User: The target is the ribonuclease P protein component from Microlunatus.

Target sequence: MLPARLRMRASAEFRATISTGRRIRRSTLMLYVAEPSDAEHSSAAGPRIGLIVGRNVGNAVQRNRVKRRLRHGVARLLEEEPTQARIVIRAFPSAAAGSDRVIEDLSSAWHAGLNEKKRIRP

Starting binder: QSVEEYLEIFDEMFDEIYEEVPEKGDGDKEELYEFFEDIKENAREEVKEEAKEGSGDDAKEYLKEFKKEMRRILKDFLADQ

A model of the two together, with the target as the first chain:
């Protein structure tokens, strides 16, 4: 379960992540990955995860199902690959159709977005 | 100024941004409009709170900065990698 303290809520935080972050597109979603600013580093604790699941994805039941899947997927990924990044996940309409594809896309985009920035230490 | 009046200004801000889109490829424009509509809906409660708590000047500054952010996002979207 994704803890509430890690959930991005402020519109300004979403916009900053989207406008400055790397974009990793997959068939069911887009991932935006940004680093905290220097000021945020001094005060930030853990990553910030935002979800955008708009009306083009489906009705309220479908949107809540997509949100739940994404939150569960993120919680697993954070255990496997800890980060301090600001991450926004934007679902495309195709996310409503297939739960396995959404999970695969999230994992693939997550690894691509985080591994490109990290230097592997010996 | 009323909260409703401020929300109309907020909505008009997006209409102005949409008119700045130079392209006419229908598919690309549709994705942009859906994306920006998602941002707009996500921000709507914040805009309402700003209109209630801020003075008229503070609320106007909030929308000015919001518009600047949206133009940056538009520029990046159009640059598409």

Every structure and outcome discussed here is computed, not measured.

The first trial is Ile9Met, in binder helix 1. The starting design has no reliable docking position, so Ile9 has no known partners. What happens?

Reply: The mutation is predicted to improve binding and becomes the running best. Met9 makes no consistent contact with the target, so any benefit is probably indirect, perhaps through the binder's own packing.

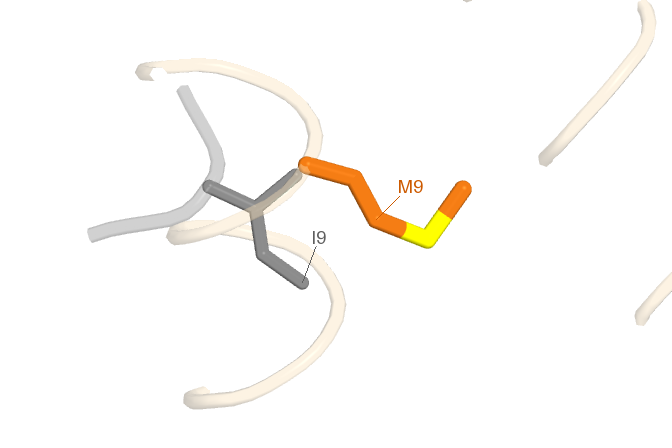
Ile9Met, with the old side chain gray and the new one orange; target residues, blue in these close-ups, are too distant to appear. In every panel, a dashed line is a polar contact in that particular model; only those that persist from model to model count as bonds in the text.

User: Next is Phe35Tyr + Glu69Gln + Asp80Tyr. In helix 2, Phe35 rests against target Ile18, Tyr32 and Arg90. In helix 3, Glu69 and Asp80 form salt bridges with target Arg15 and Arg23, respectively.

Reply: Predicted binding is much weaker, and the docking becomes uncertain. Removing acids that pair with arginines is a plausible cause, though the added hydroxyl at 35 could also contribute.

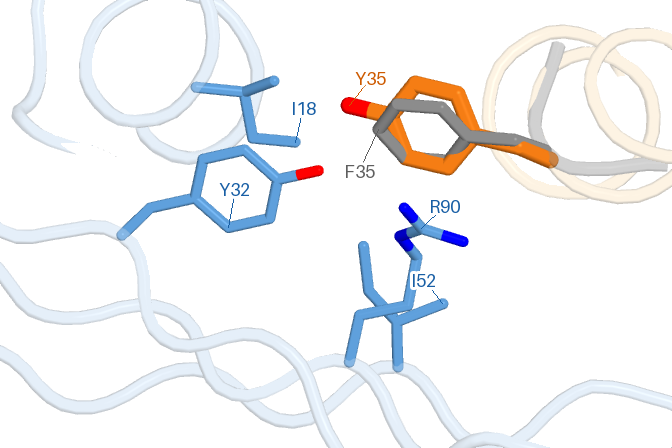
Phe35Tyr, overlaid on the earlier pose, near target Ile18, Tyr32 and Arg90.

User: What about Phe35Leu + Asn42Leu + Asp76Asn? Phe35 has those same partners, Asn42 grazes target Ser11 and Phe14, and Asp76 pairs with target Arg23.

Reply: This set is expected to enhance affinity and joins the running best. Leu35 keeps target Ile18 and Arg90, Leu42 nestles against target Ser11, Phe14 and Ile52, and Asn76 hydrogen-bonds to the target's Ser19 backbone. Binder Asp38 replaces Glu31 as the partner of target Arg90 and meets Ile52, while binder Ile39 reaches target Ile18. Better coverage of this hydrophobic patch may explain the gain, but no mutation can be credited alone.

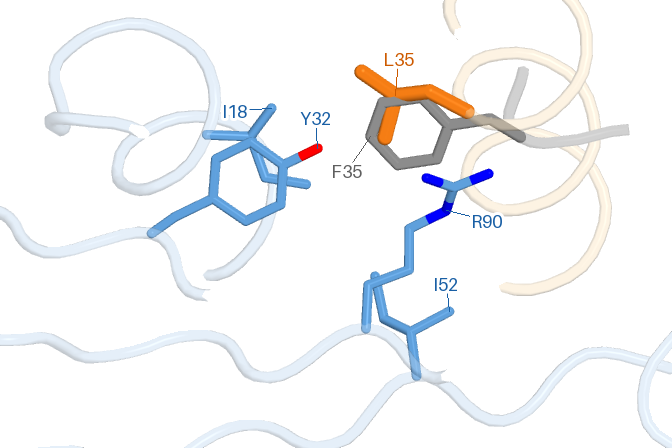
Phe35Leu beside target Ile18, Tyr32, Ile52 and Arg90.

User: And Glu31Gln + Glu41Lys + Leu42Asn? The glutamates pair with target Arg25 and Arg55, respectively, and Leu42 covers target Ser11, Phe14 and Ile52.

Reply: These are predicted to destabilize the complex severely, leaving no dependable pose. Lost charge pairing, a lysine facing arginine and lost hydrophobic cover could each be responsible.

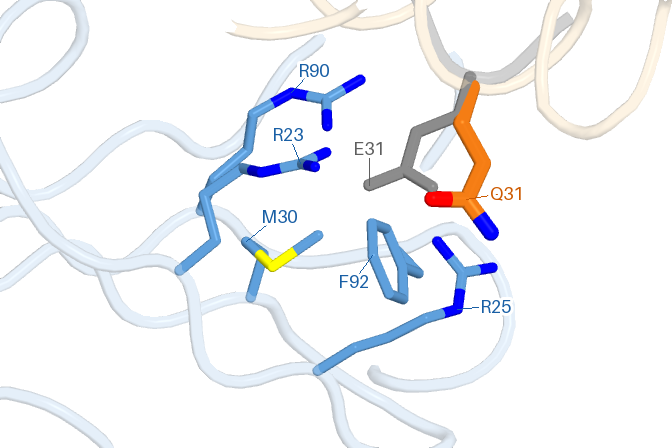
Glu31Gln, superimposed on the earlier pose, near target Arg23, Arg25 and Arg90.

User: Binder Ala43 only brushes target Ser11. What does Ala43Glu do?

Reply: It is expected to hurt badly, and the binder has no clear placement. A longer, charged side chain may be hard to accommodate here.

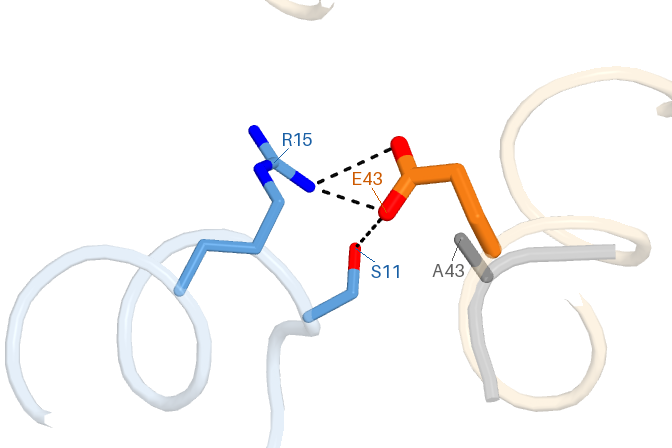
Ala43Glu beside target Ser11 and Arg15.

User: How does Arg72Lys fare? Arg72, in helix 3, leans on target Ser19.

Reply: Predicted binding is essentially unchanged, so Arg72 stays. Lysine makes the same contact, suggesting that arginine's guanidinium group is dispensable.

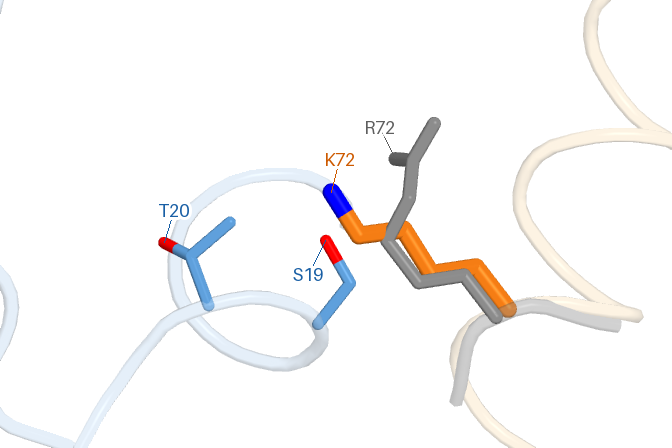
Arg72Lys near target Ser19 and Thr20.

User: Next comes Leu42His + Met70Asp + Asp80Glu. Leu42 sits on the patch around target Phe14, Met70 skims target Arg15, and Asp80 pairs with target Arg23.

Reply: The combination is predicted to impair binding greatly, with no trustworthy pose. Histidine may suit the hydrophobic patch poorly, and aspartate at 70 may disturb the binder's fold, but their effects cannot be separated.

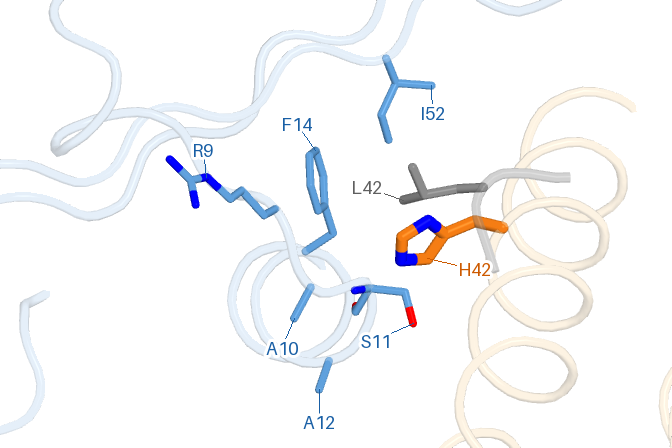
Leu42His, placed on the earlier pose, near target Ser11, Phe14 and Ile52.

User: What of Glu31Arg + Asp38Ser + Phe66Ile? Glu31 pairs with target Arg25, Asp38 touches target Ile52 and pairs with Arg90, and Phe66 lies against target Arg15.

Reply: Affinity is expected to fall sharply, and the docking is unresolved. The set strips acids from an arginine-rich surface and adds a like charge, which probably outweighs anything it offers.

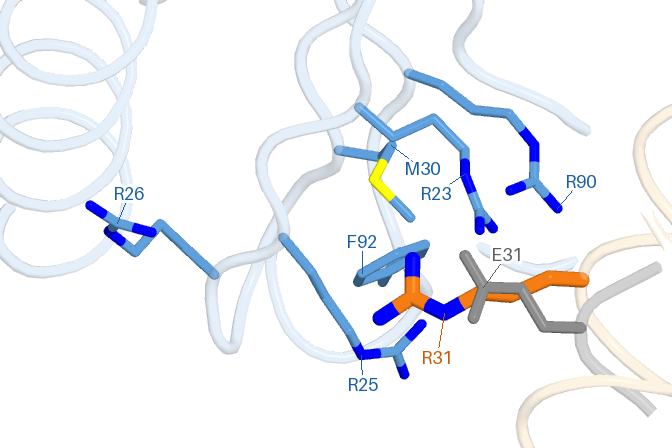
Glu31Arg, overlaid on the earlier pose, near target Arg25, Met30 and Arg90.

User: And Leu35Pro? Leu35 contacts target Ile18 and Arg90.

Reply: Predicted binding is far weaker, without a settled pose. Proline lacks the backbone NH that a helix uses, so it probably distorts helix 2 while also giving up leucine's reach.

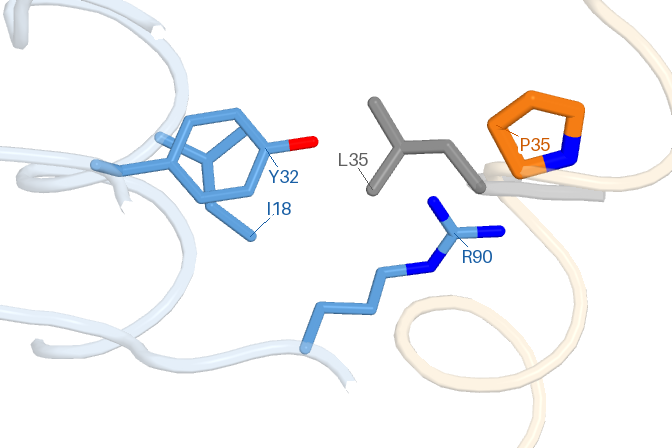
Leu35Pro, set on the earlier pose, near target Ile18, Tyr32 and Arg90.

User: What happens with Ala43Asp, where the alanine lightly touches target Ser11?

Reply: It is predicted to destabilize the complex markedly. Yet Asp43 hydrogen-bonds to target Ser11 and forms a salt bridge with Arg15, so the contacts do not explain the loss. As with glutamate, crowding or the cost of shedding water may exceed the gain.

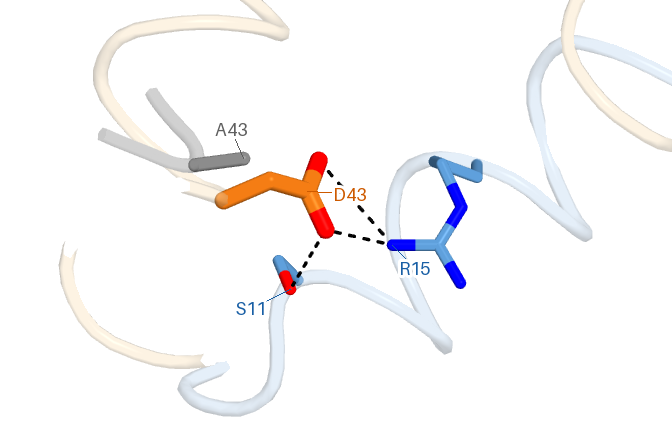
Ala43Asp beside target Ser11 and Arg15.

User: How about Leu35Asp, at the position lying against target Ile18 and Arg90?

Reply: This is expected to hurt considerably, and no reliable pose emerges. Despite the nearby arginine, the site seems to need a nonpolar side chain to cover target Ile18.

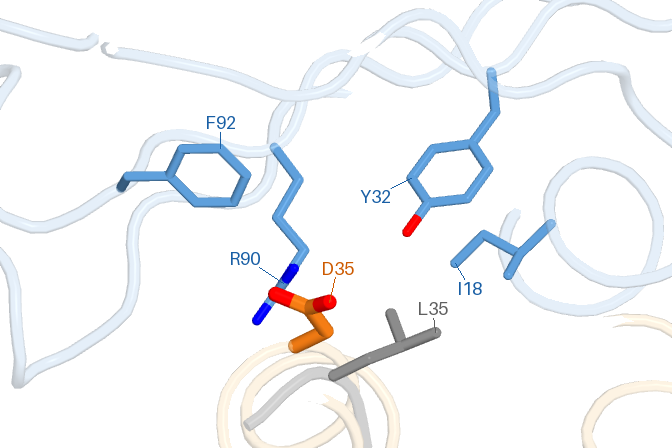
Leu35Asp, superimposed on the earlier pose, near target Ile18, Tyr32 and Arg90.

User: Next is Glu69Arg + Ile73Gly. Glu69 pairs with target Arg15, and Ile73 rests on target Ile18 and Ser19.

Reply: Together they are predicted to impair binding severely, leaving the placement uncertain. Arginine would repel target Arg15, while glycine removes hydrophobic bulk and tends to loosen helices. Either could suffice.

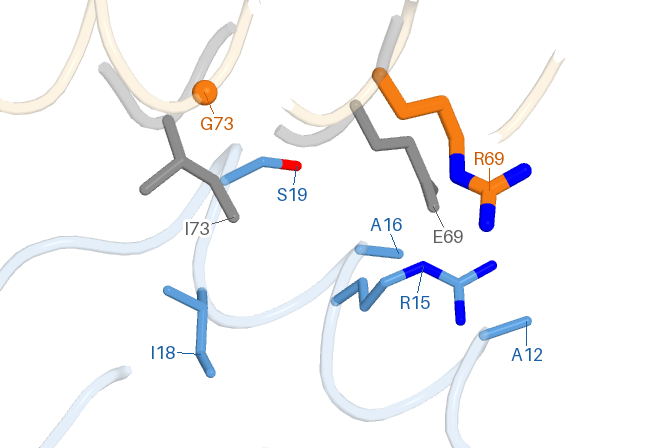
Glu69Arg + Ile73Gly, placed on the earlier pose, near target Arg15, Ile18 and Ser19.

User: And Arg72Leu + Asn76Val? Arg72 touches target Ser19, and Asn76 hydrogen-bonds to that residue's backbone.

Reply: Expected affinity stays about level, and neither is kept. Leu72 holds the contact, while Val76 merely grazes target Ser19. Binder Ile73 and Asp80 gain packing against target Arg15 and Arg23, respectively, perhaps offsetting the lost hydrogen bond.

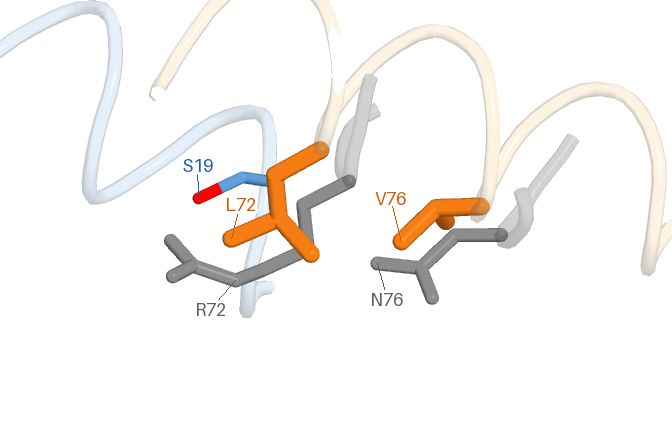
Arg72Leu + Asn76Val beside target Ser19.

User: What does Phe66Leu do? The ring of Phe66 lies against target Arg15.

Reply: Predicted binding is weaker. Leu66 still touches that arginine, but a flat aromatic ring probably suits it better, possibly through a cation–π interaction.

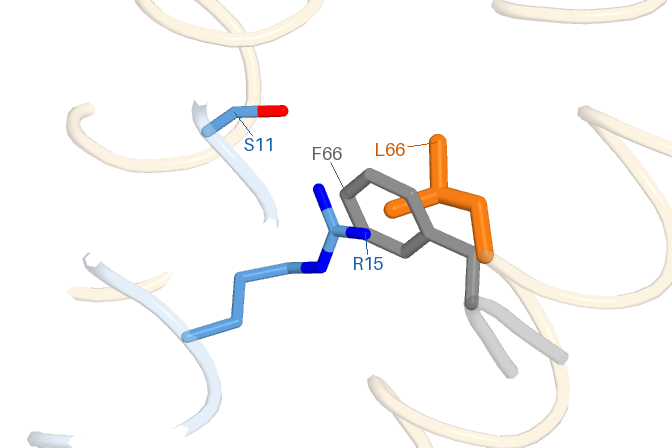
Phe66Leu near target Ser11 and Arg15.

User: How about Glu69Asp? Glu69 both touches target Arg15 and forms a salt bridge with it.

Reply: It is predicted to stabilize the complex substantially and enters the running best. Asp69 retains both interactions, and binder Ile73 now reaches target Arg15 too. The shorter acid may allow a snugger fit around the arginine.

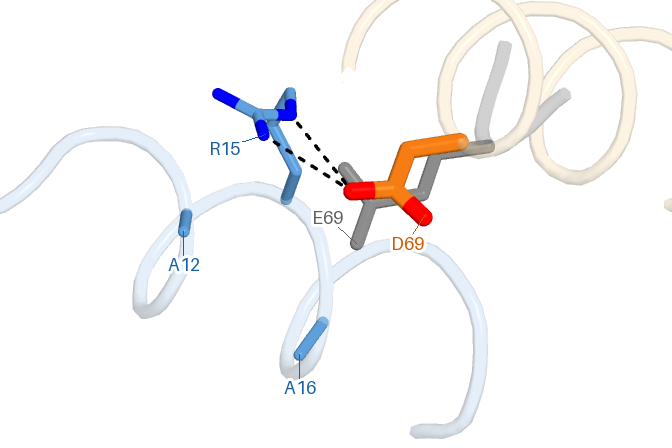
Glu69Asp near target Ala12, Arg15 and Ala16.

User: And Tyr6Met + Arg72Lys? Tyr6, in helix 1, has no persistent target contact, while Arg72 leans on target Ser19.

Reply: The pair is expected to help, and both are carried forward. Met6 has no steady partner on the target either, and Lys72 keeps the Ser19 contact, so the interface offers no explanation. Arg72Lys alone was neutral, hinting at an indirect effect of Met6, but that comparison predates Asp69.

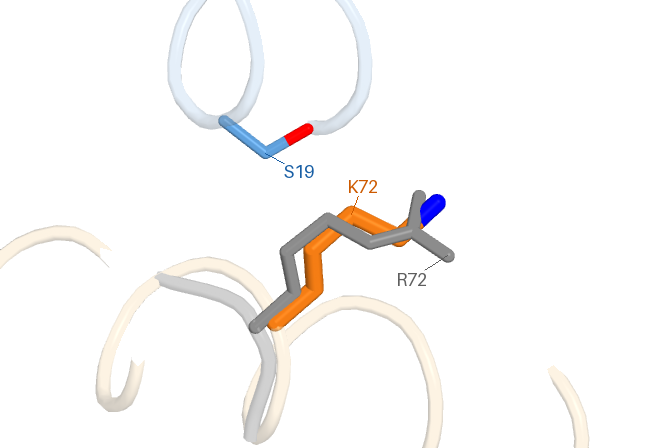
Arg72Lys beside target Ser19.

User: What about Glu37Asn + Ala43Glu? Glu37 makes no lasting target contact, and Ala43 just brushes target Ser11.

Reply: These are expected to reduce affinity greatly and are dropped. Asn37 gains no partner, while Glu43 hydrogen-bonds to target Ser11 and pairs with Arg15. Binder Glu41 gains a hydrogen bond to the target's Arg55 backbone, but binder Ile39 loses its contact with target Arg15. The earlier results at 43 make that acid the likelier cause, despite its new contacts.

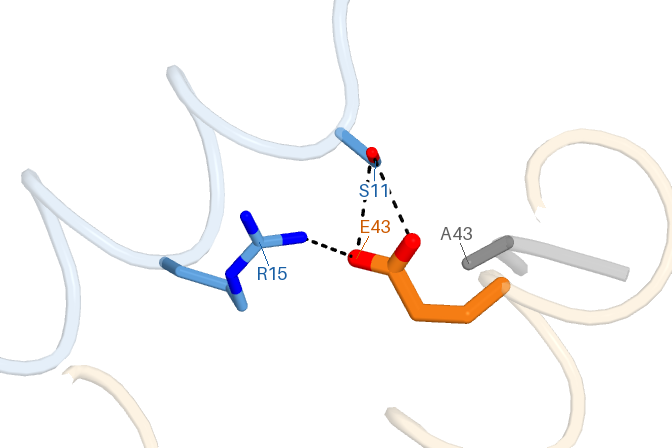
Ala43Glu near target Ser11 and Arg15.

User: Which design is best overall?

Reply: It carries Tyr6Met + Ile9Met + Phe35Leu + Asn42Leu + Glu69Asp + Arg72Lys + Asp76Asn. Its predicted binding is far stronger than the starting design's, and its interface is modelled with confidence.

Final binder: QSVEEMLEMFDEMFDEIYEEVPEKGDGDKEELYELFEDIKELAREEVKEEAKEGSGDDAKEYLKEFKKDMRKILKNFLADQ

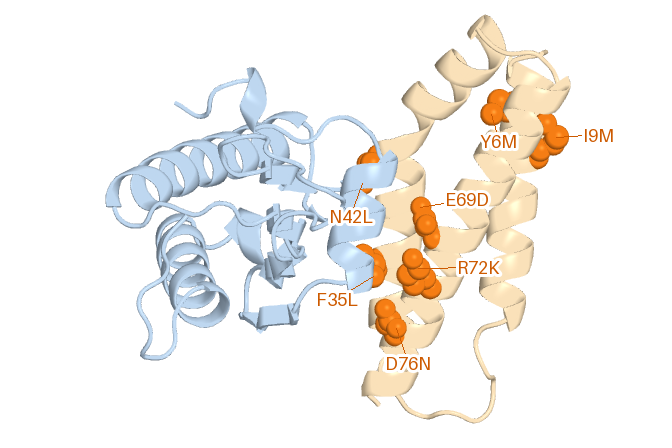
The final complex, with the target pale blue, the binder pale orange and side chains that differ from the start as orange spheres.

User: What does this target want from a binder?

Reply: The predictions favor a hydrophobic center bordered by acids, presented by helices 2 and 3. Binder Leu35, Ile39, Leu42 and Ile73 cover the patch formed by target Phe14, Ile18 and Ile52. Target Arg15 is best served by an aromatic ring at binder position 66 and a short acid at 69.

Binder Glu31, Asp38, Glu41 and Asp80 pair with target Arg25, Arg90, Arg55 and Arg23, respectively, although none was tested alone. Binder Glu34, Glu46 and Asn76 add hydrogen bonds to target Asn56, Ser11 and Ser19, in that order. Binder positions 72 and 76 appear tolerant, and the methionines at 6 and 9 may help indirectly.

The predictions disfavor proline or aspartate at 35, along with combinations that put polar residues at 42, glycine at 73, or neutral or positive residues in place of the acids at 31, 38, 41, 69 and 80. They also favor alanine over either acid at 43, where an extra salt bridge comes with much weaker predicted binding.